# Side-chain changes in a minibinder against aspartate carbamoyltransferase

Target, aspartate carbamoyltransferase from Actinomycetota: MILRNILDIDELNKTQILKIIESTGYFKEVLERDLKKVPALRGKTIVNIFYEPSTRTRTSFELAAKRLSADVLNFSPSSSSLKKGETELDTIRTILAMKADLAVIRHKDSGFVKYISENINIPVINAGDGKHAHPTQALLDLFTIYNHFKSLEKIKIAIVGDILNSRVARSDMLLFKKMDFDVSTVSPSMLLPEDMGYFNTVNFNCIDDIVEQYDVIYMLRMQFERQNKKFYPSVREYNRFFSMNLQRFGRMKKGALLMHPGPVNRGIEIDGRILDMEDDHHERIKISEQVENGVAVRMALLHYLLSNQ

Starting minibinder: REERLRRYYRRMKRAFRRGDEARAERIAEELFEDMNDSVENFPAAMKVFIKFDKWAKRERRRRARQ

Co-folded model of the target and the binder:
Amino acid sequence: MILRNILDIDELNKTQILKIIESTGYFKEVLERDLKKVPALRGKTIVNIFYEPSTRTRTSFELAAKRLSADVLNFSPSSSSLKKGETELDTIRTILAMKADLAVIRHKDSGFVKYISENINIPVINAGDGKHAHPTQALLDLFTIYNHFKSLEKIKIAIVGDILNSRVARSDMLLFKKMDFDVSTVSPSMLLPEDMGYFNTVNFNCIDDIVEQYDVIYMLRMQFERQNKKFYPSVREYNRFFSMNLQRFGRMKKGALLMHPGPVNRGIEIDGRILDMEDDHHERIKISEQVENGVAVRMALLHYLLSNQ
Amino acid sequence: REERLRRYYRRMKRAFRRGDEARAERIAEELFEDMNDSVENFPAAMKVFIKFDKWAKRERRRRARQ
């Protein structure tokens, strides 16, 4: 089956996922070599259209495109709701007139990237849409896990934090379900979606209940300043039950990974001293490696979409 | 085709042994362009390049010890 877009994990089958992971491994190894560019997308133009700012993700896609020898254009248009449909589609149509080959789109509204993809004739990669999907983050997370364990079997993963408001959590859980991972959540009940039944996961009320038995502890970003305080725990309450502190880090199962999609709110979901020791504990703390792997995954995706399948 | 892949590998090594690293890089680009006819064939080119690069790194270390 031909893959045209990367909009949501649900649209990928296991065969496609495994091909992307394999290709990512080769691109990562190539990036570690002396060859500065791979001429795979020479003559192609990639456009990054970020209605919601994200320096980290935009830069990752930009590097990925450049290392494939593609041309890159970056746009940060207004996301005003009064102008959304007509203005945003008109902007993209102007880009098509300039012979753009692929669009990478991030938007604060769920479903917007899918809407654009249905109204243009070039491939689209969803770089994040509202609280709905972050498919390339999920794929780079899967690659990071695979690259460490050299297997995708019998992996136990705990996703810790604000599940309700996290597109990362949604995309990770969708992908990990497709891979038959054993996934649990560690979240205050107020931060769980009401419809968790699809994922068939167990929730824990304290990270101490899982920290010694799980292969991957995936910490989500917590943004207390951006949420309705009525439906969000205090920082002190969160730290007591859900944060990764030094004691909990020391109790992690041997060989287990600490992961986070970035950027980390230091001293909230992860103790800053743990972050400061990453260079000495790179076999356990994978946050920087996730960033590196993001470039490789995005190279694999750009190449996959723009090559003959 | 395996025969073309072996030729690219040997050509890159020969250029490197002669000290012409720019030529070895151009041959690597030819390899990638030749194998970029499908998603399925491109990994073979990447494998050949990785093999060459590992060999070249060992060769540099060997020369540095002399």

All structures and all shifts in binding described here were predicted by computation, and none was checked experimentally.

1. The first candidate, F32→V + N36→Y + V39→S, ranked worse than the starting design, which remained the incumbent. Originally, binder F32 lay against target L35, V38 and P39, binder N36 hydrogen-bonded to target H303 and the A40 backbone, and binder V39 touched target Y304, S307 and Q309. The candidate could not be placed reliably on the target, and the loss could not be assigned to any one change.

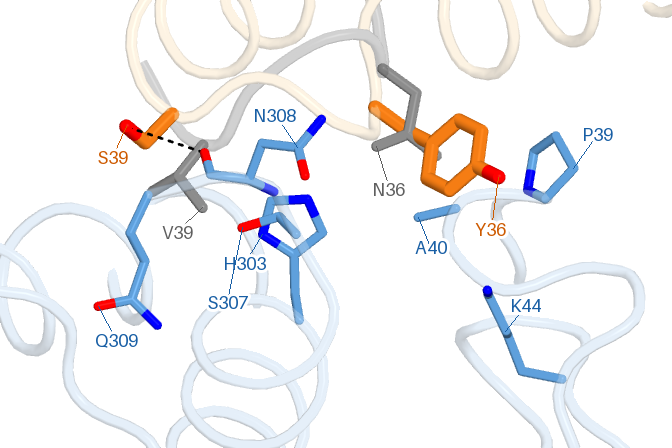
N36→Y and V39→S near target A40, H303, S307 and N308, with old side chains in gray, new ones in orange and target residues in blue. These views use one predicted model apiece and draw its polar contacts as dashes; some don't hold up in repeat predictions, and the text doesn't count them.

2. With E40→D, the modelled interaction got weaker. Binder E40, in helix 3, had formed a salt bridge with target K19. Aspartate keeps the charge on a shorter side chain, but without a dependable model of this complex, the cause remained unclear.

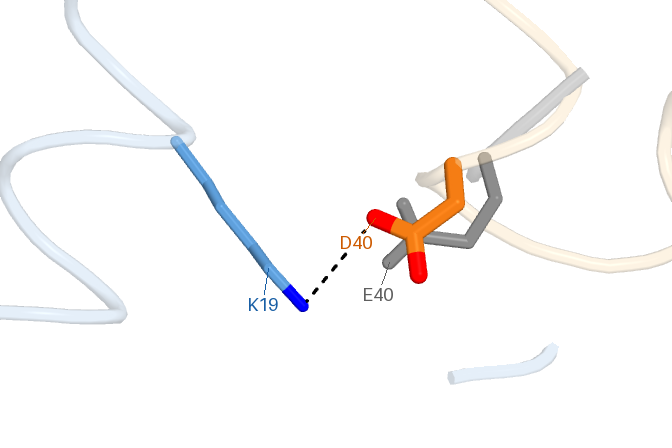
E40→D beside target K19.

3. M46→W ranked worse than the incumbent. The methionine, in binder helix 3, had rested on a hydrophobic patch formed by target Y26, F27 and V30. A bulky, rigid indole may have fitted there less readily than a flexible chain, although the candidate's placement was too uncertain to show this.

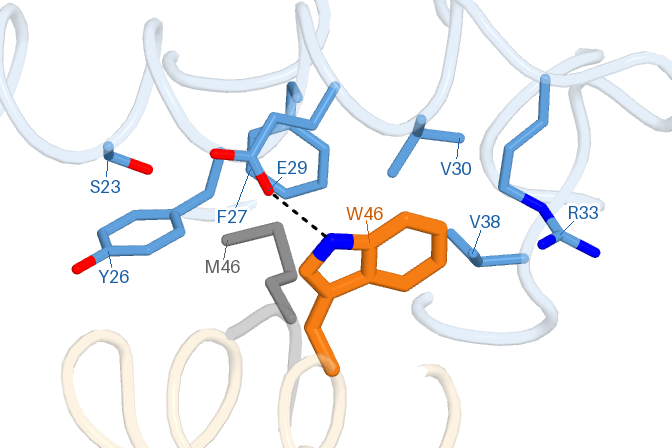
M46→W among target Y26, F27 and V30.

4. F49→V made the modelled interaction far stronger, and this candidate became the incumbent. In helix 3, the phenylalanine had contacted target L35, whereas the valine lay against target R33. Binder E25 gained a salt bridge to that arginine and took up contact with target L35, while some contacts elsewhere lapsed, including that of binder I50 with target V30. Removing the large ring may have let the target loop settle against helix 2.

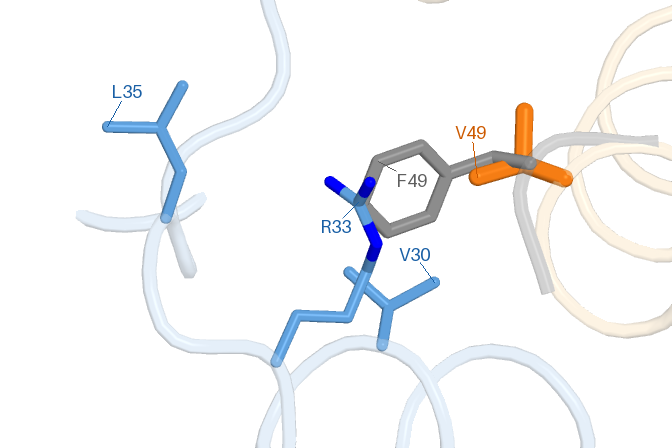
F49→V with target V30, R33 and L35.

5. The candidate carrying F42→L ranked far worse. At this helix 3 position, leucine reached the same target residues as phenylalanine: F27, V38, A40 and H303. Apart from binder V39 losing its packing against target N308, the contacts offered little explanation. The broad aromatic ring probably filled the pocket more completely.

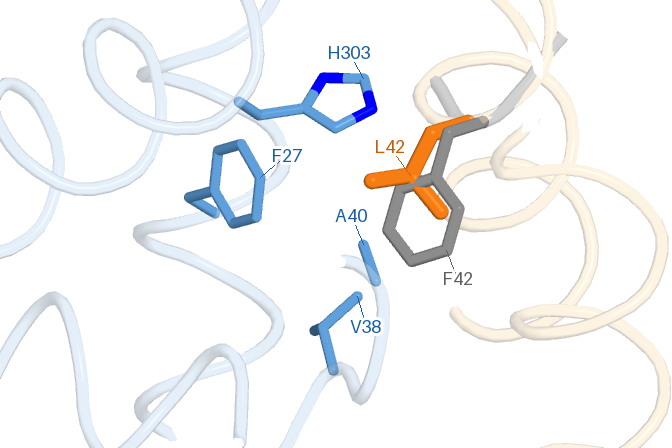
F42→L surrounded by target F27, V38, A40 and H303.

6. E29→W + E33→I + E40→D ranked better, and all three changes were carried forward. In helix 2, binder E29 and E33 had both formed salt bridges with target R42. Now W29 lay along target K37, V38 and P39, and I33 against target P39 and R42, exchanging charge pairing for nonpolar contact. Binder D40 formed a salt bridge with target K19, which E40 had only grazed in the preceding incumbent. No single change could be credited, but one that had been unfavorable alone proved acceptable in this new setting.

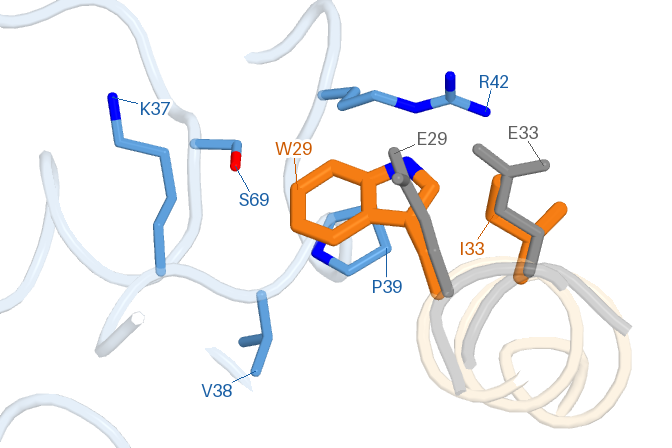
E29→W and E33→I beside target K37, V38, P39 and R42.

7. After V39→T, the modelled interaction was far weaker. Early in helix 3, the valine had contacted target Y304 and Q309 while its backbone hydrogen-bonded to that of target N308. Threonine touched only target S307, and binder D37 also lost its backbone hydrogen bond to target N308. The two side chains are similar in shape, so replacing a methyl with a polar hydroxyl apparently unsettled the pairing with the target's C-terminal tail.

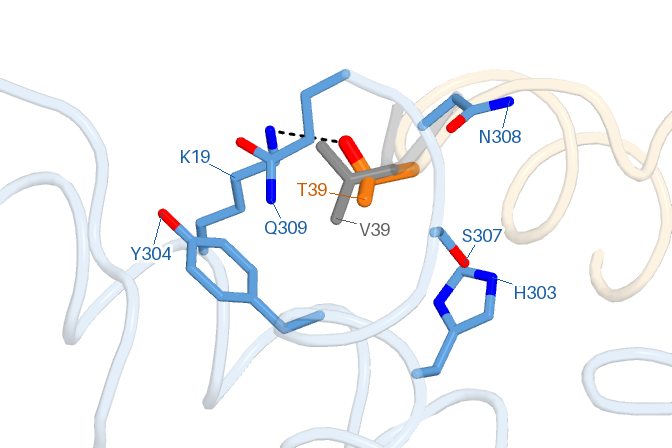
V39→T near target Y304, S307, N308 and Q309.

8. The reversion W29→E ranked about level with the incumbent, which kept its tryptophan. Glutamate gave up contact with target K37, V38 and P39 but restored the salt bridge to target R42, which binder I33 no longer touched. Packing and charge pairing seemed roughly interchangeable here, suggesting that W29 was not essential to the gain in candidate 6.

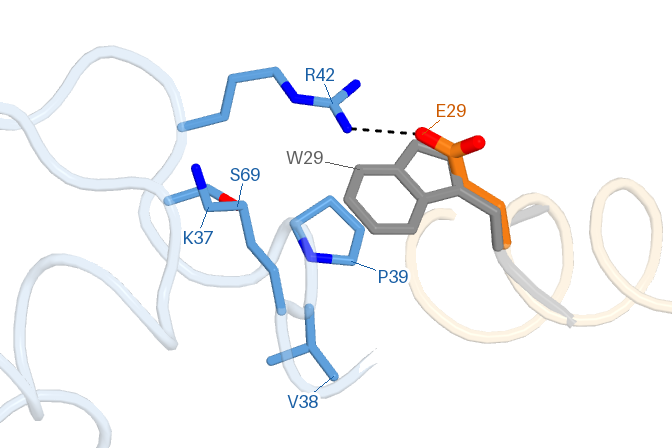
W29→E with target K37, V38, P39 and R42.

9. I33→L left the modelled interaction essentially unchanged, and I33 was retained. Leucine kept the contact with target P39 but not the one with target R42. Either aliphatic shape appeared able to cover the proline ring, and packing against the arginine seemed to add little.

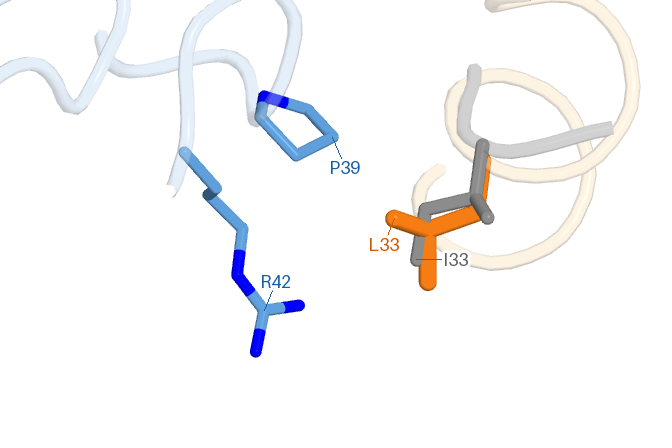
I33→L next to target P39 and R42.

10. D37→V + K47→A + V49→N ranked far worse. In the incumbent, the backbone of loop residue D37 bonded to target N308, while binder K47 and V49 leaned on target Y26 and R33, respectively. No trustworthy arrangement of the new complex emerged. Shortening the lysine, making position 49 polar or altering the loop's preferred shape could each have contributed.

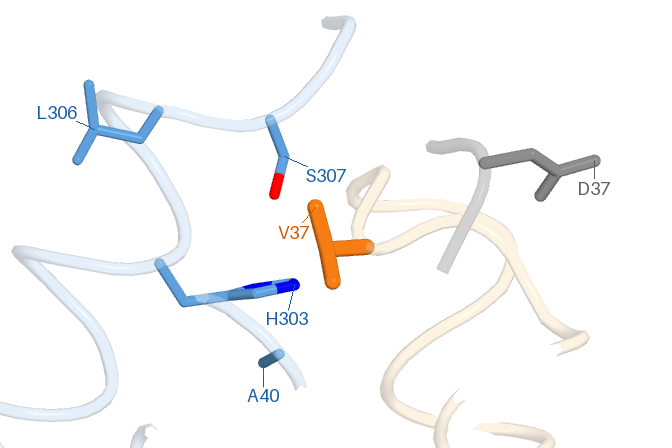
D37→V near target A40, H303, L306 and S307, with the candidate superimposed on the incumbent's pose.

11. S38→T made no appreciable difference to the ranking and was not adopted. The serine, in the loop before binder helix 3, only brushed target H303, S307 and N308, and threonine merely skimmed the last of these. Such marginal contact probably explained why an extra methyl group was tolerated.

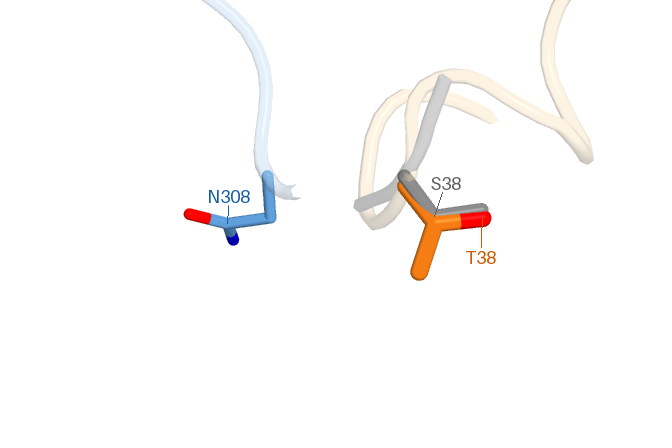
S38→T beside target N308.

12. With F32→A, the modelled interaction became far weaker. The helix 2 phenylalanine had covered target V38 and P39, but alanine reached only the proline. The effect extended to helix 3, where binder M46 lost contact with target Y26 and F27, and binder I50 with target Y26. The ring therefore seemed both to supply hydrophobic surface and to help position the neighboring helix.

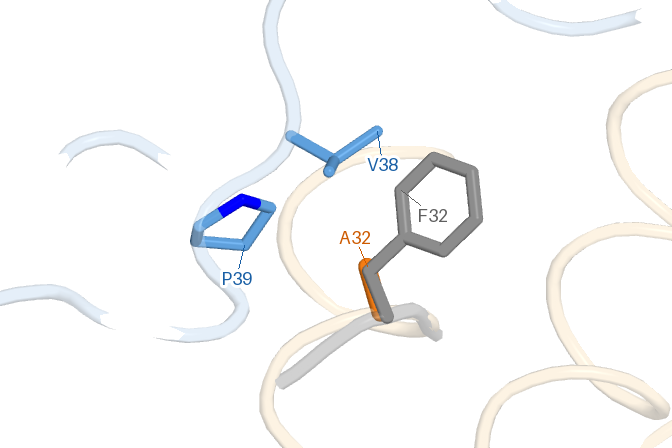
F32→A with target V38 and P39.

13. N36→D ranked worse. Aspartate at this loop position still touched target A40 and hydrogen-bonded to target H303, but the bond to the A40 backbone disappeared. A likely reason was that asparagine's amide can donate a hydrogen bond to a backbone carbonyl, which a carboxylate cannot do.

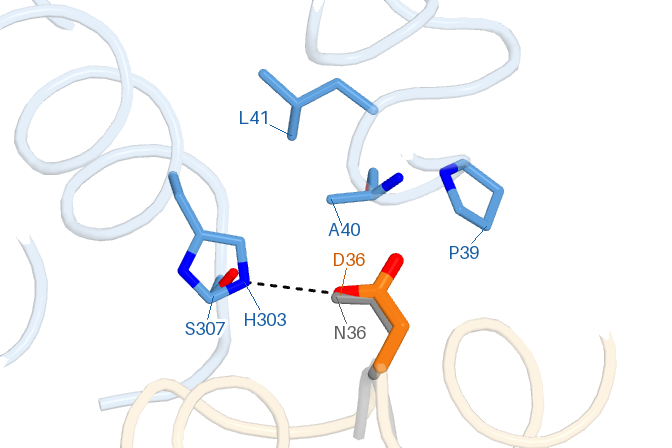
N36→D among target P39, A40, L41 and H303.

14. P43→I strengthened the modelled interaction and gave a new incumbent. Proline, in helix 3, had touched only target Y26, whereas isoleucine spanned E22, S23 and Y26 along the target helix. Nearby, binder V39 exchanged its contact with target Q309 for one with target K19. The larger hydrophobic side chain plausibly buried surface that proline had left uncovered.

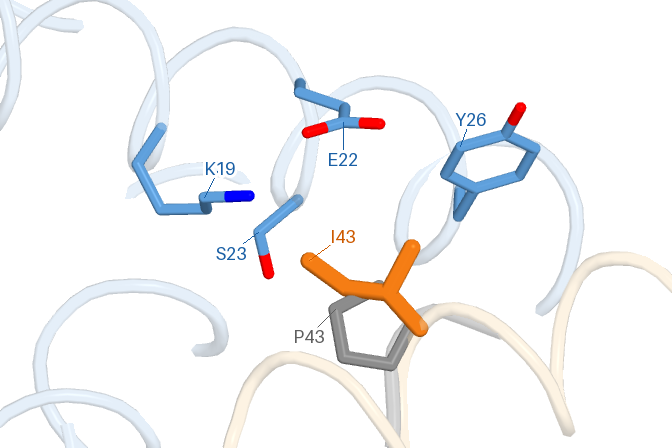
P43→I alongside target K19, E22, S23 and Y26.

15. W29→R + F42→R + K47→L ranked far worse than the incumbent. Binder W29 had lain along target K37 to P39, binder F42 among target F27, V38, A40 and H303, and binder K47 against target Y26. The new contacts could not be modelled with confidence. A charge in the largely nonpolar pocket was a reasonable suspect, given the sensitivity of position 42 in candidate 5, but its effect was not isolated.

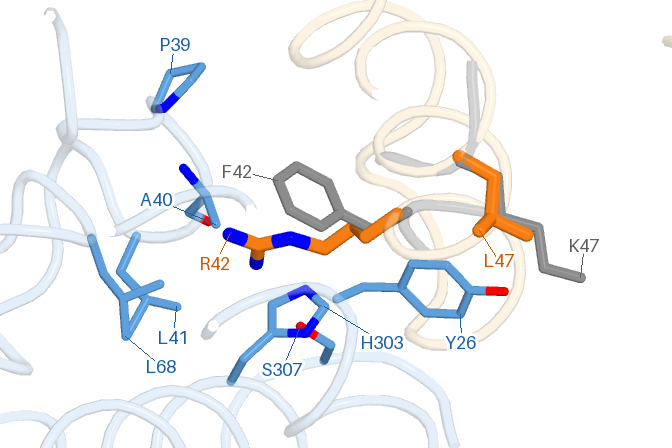
F42→R and K47→L near target Y26, A40 and H303, with the candidate superimposed on the incumbent's pose.

The best design was candidate 14, which differed from the start by E29→W + E33→I + E40→D + P43→I + F49→V. It ranked far better than the starting design, and its interface was predicted with confidence.

Final sequence: REERLRRYYRRMKRAFRRGDEARAERIAWELFIDMNDSVDNFIAAMKVVIKFDKWAKRERRRRARQ

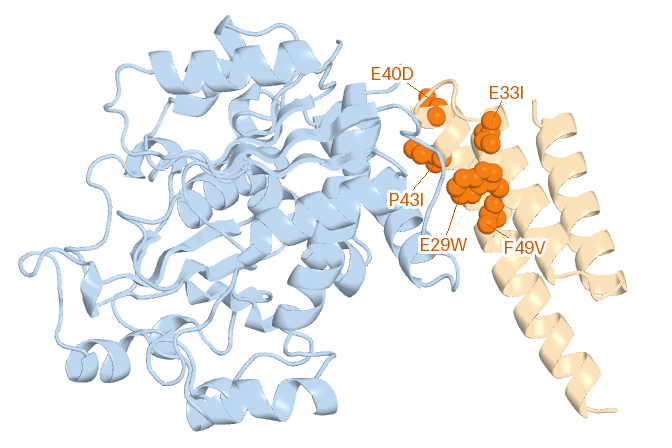
The whole final complex, with the target in pale blue, the binder in pale orange and side chains that differ from the start as orange spheres.

Against this target, the predictions favored a hydrophobic center: phenylalanine at binder position 32 over target V38 and P39, and another at 42 in the pocket of target F27, V38, A40 and H303. Along the target helix bearing Y26, they preferred isoleucine to proline at binder position 43 and methionine to tryptophan at 46. Near target R33 they favored a compact valine at binder position 49, with binder E25 and D53 supplying salt bridges to the arginine.

Around the binder's loop, the models favored asparagine at 36 for its bond to the target A40 backbone, and nonpolar valine at 39, with the backbones of binder D37 and V39 bonded to target N308. Binder D40 paired with target K19, though its value appeared to depend on context. There was more latitude at binder positions 29 (tryptophan or glutamate), 33 (isoleucine or leucine) and 38 (serine or threonine). The predictions argued against shrinking the phenylalanines at 32 and 42, placing bulky aromatics at 46 or 49, adding a hydroxyl at 39, or turning the amide at 36 into an acid.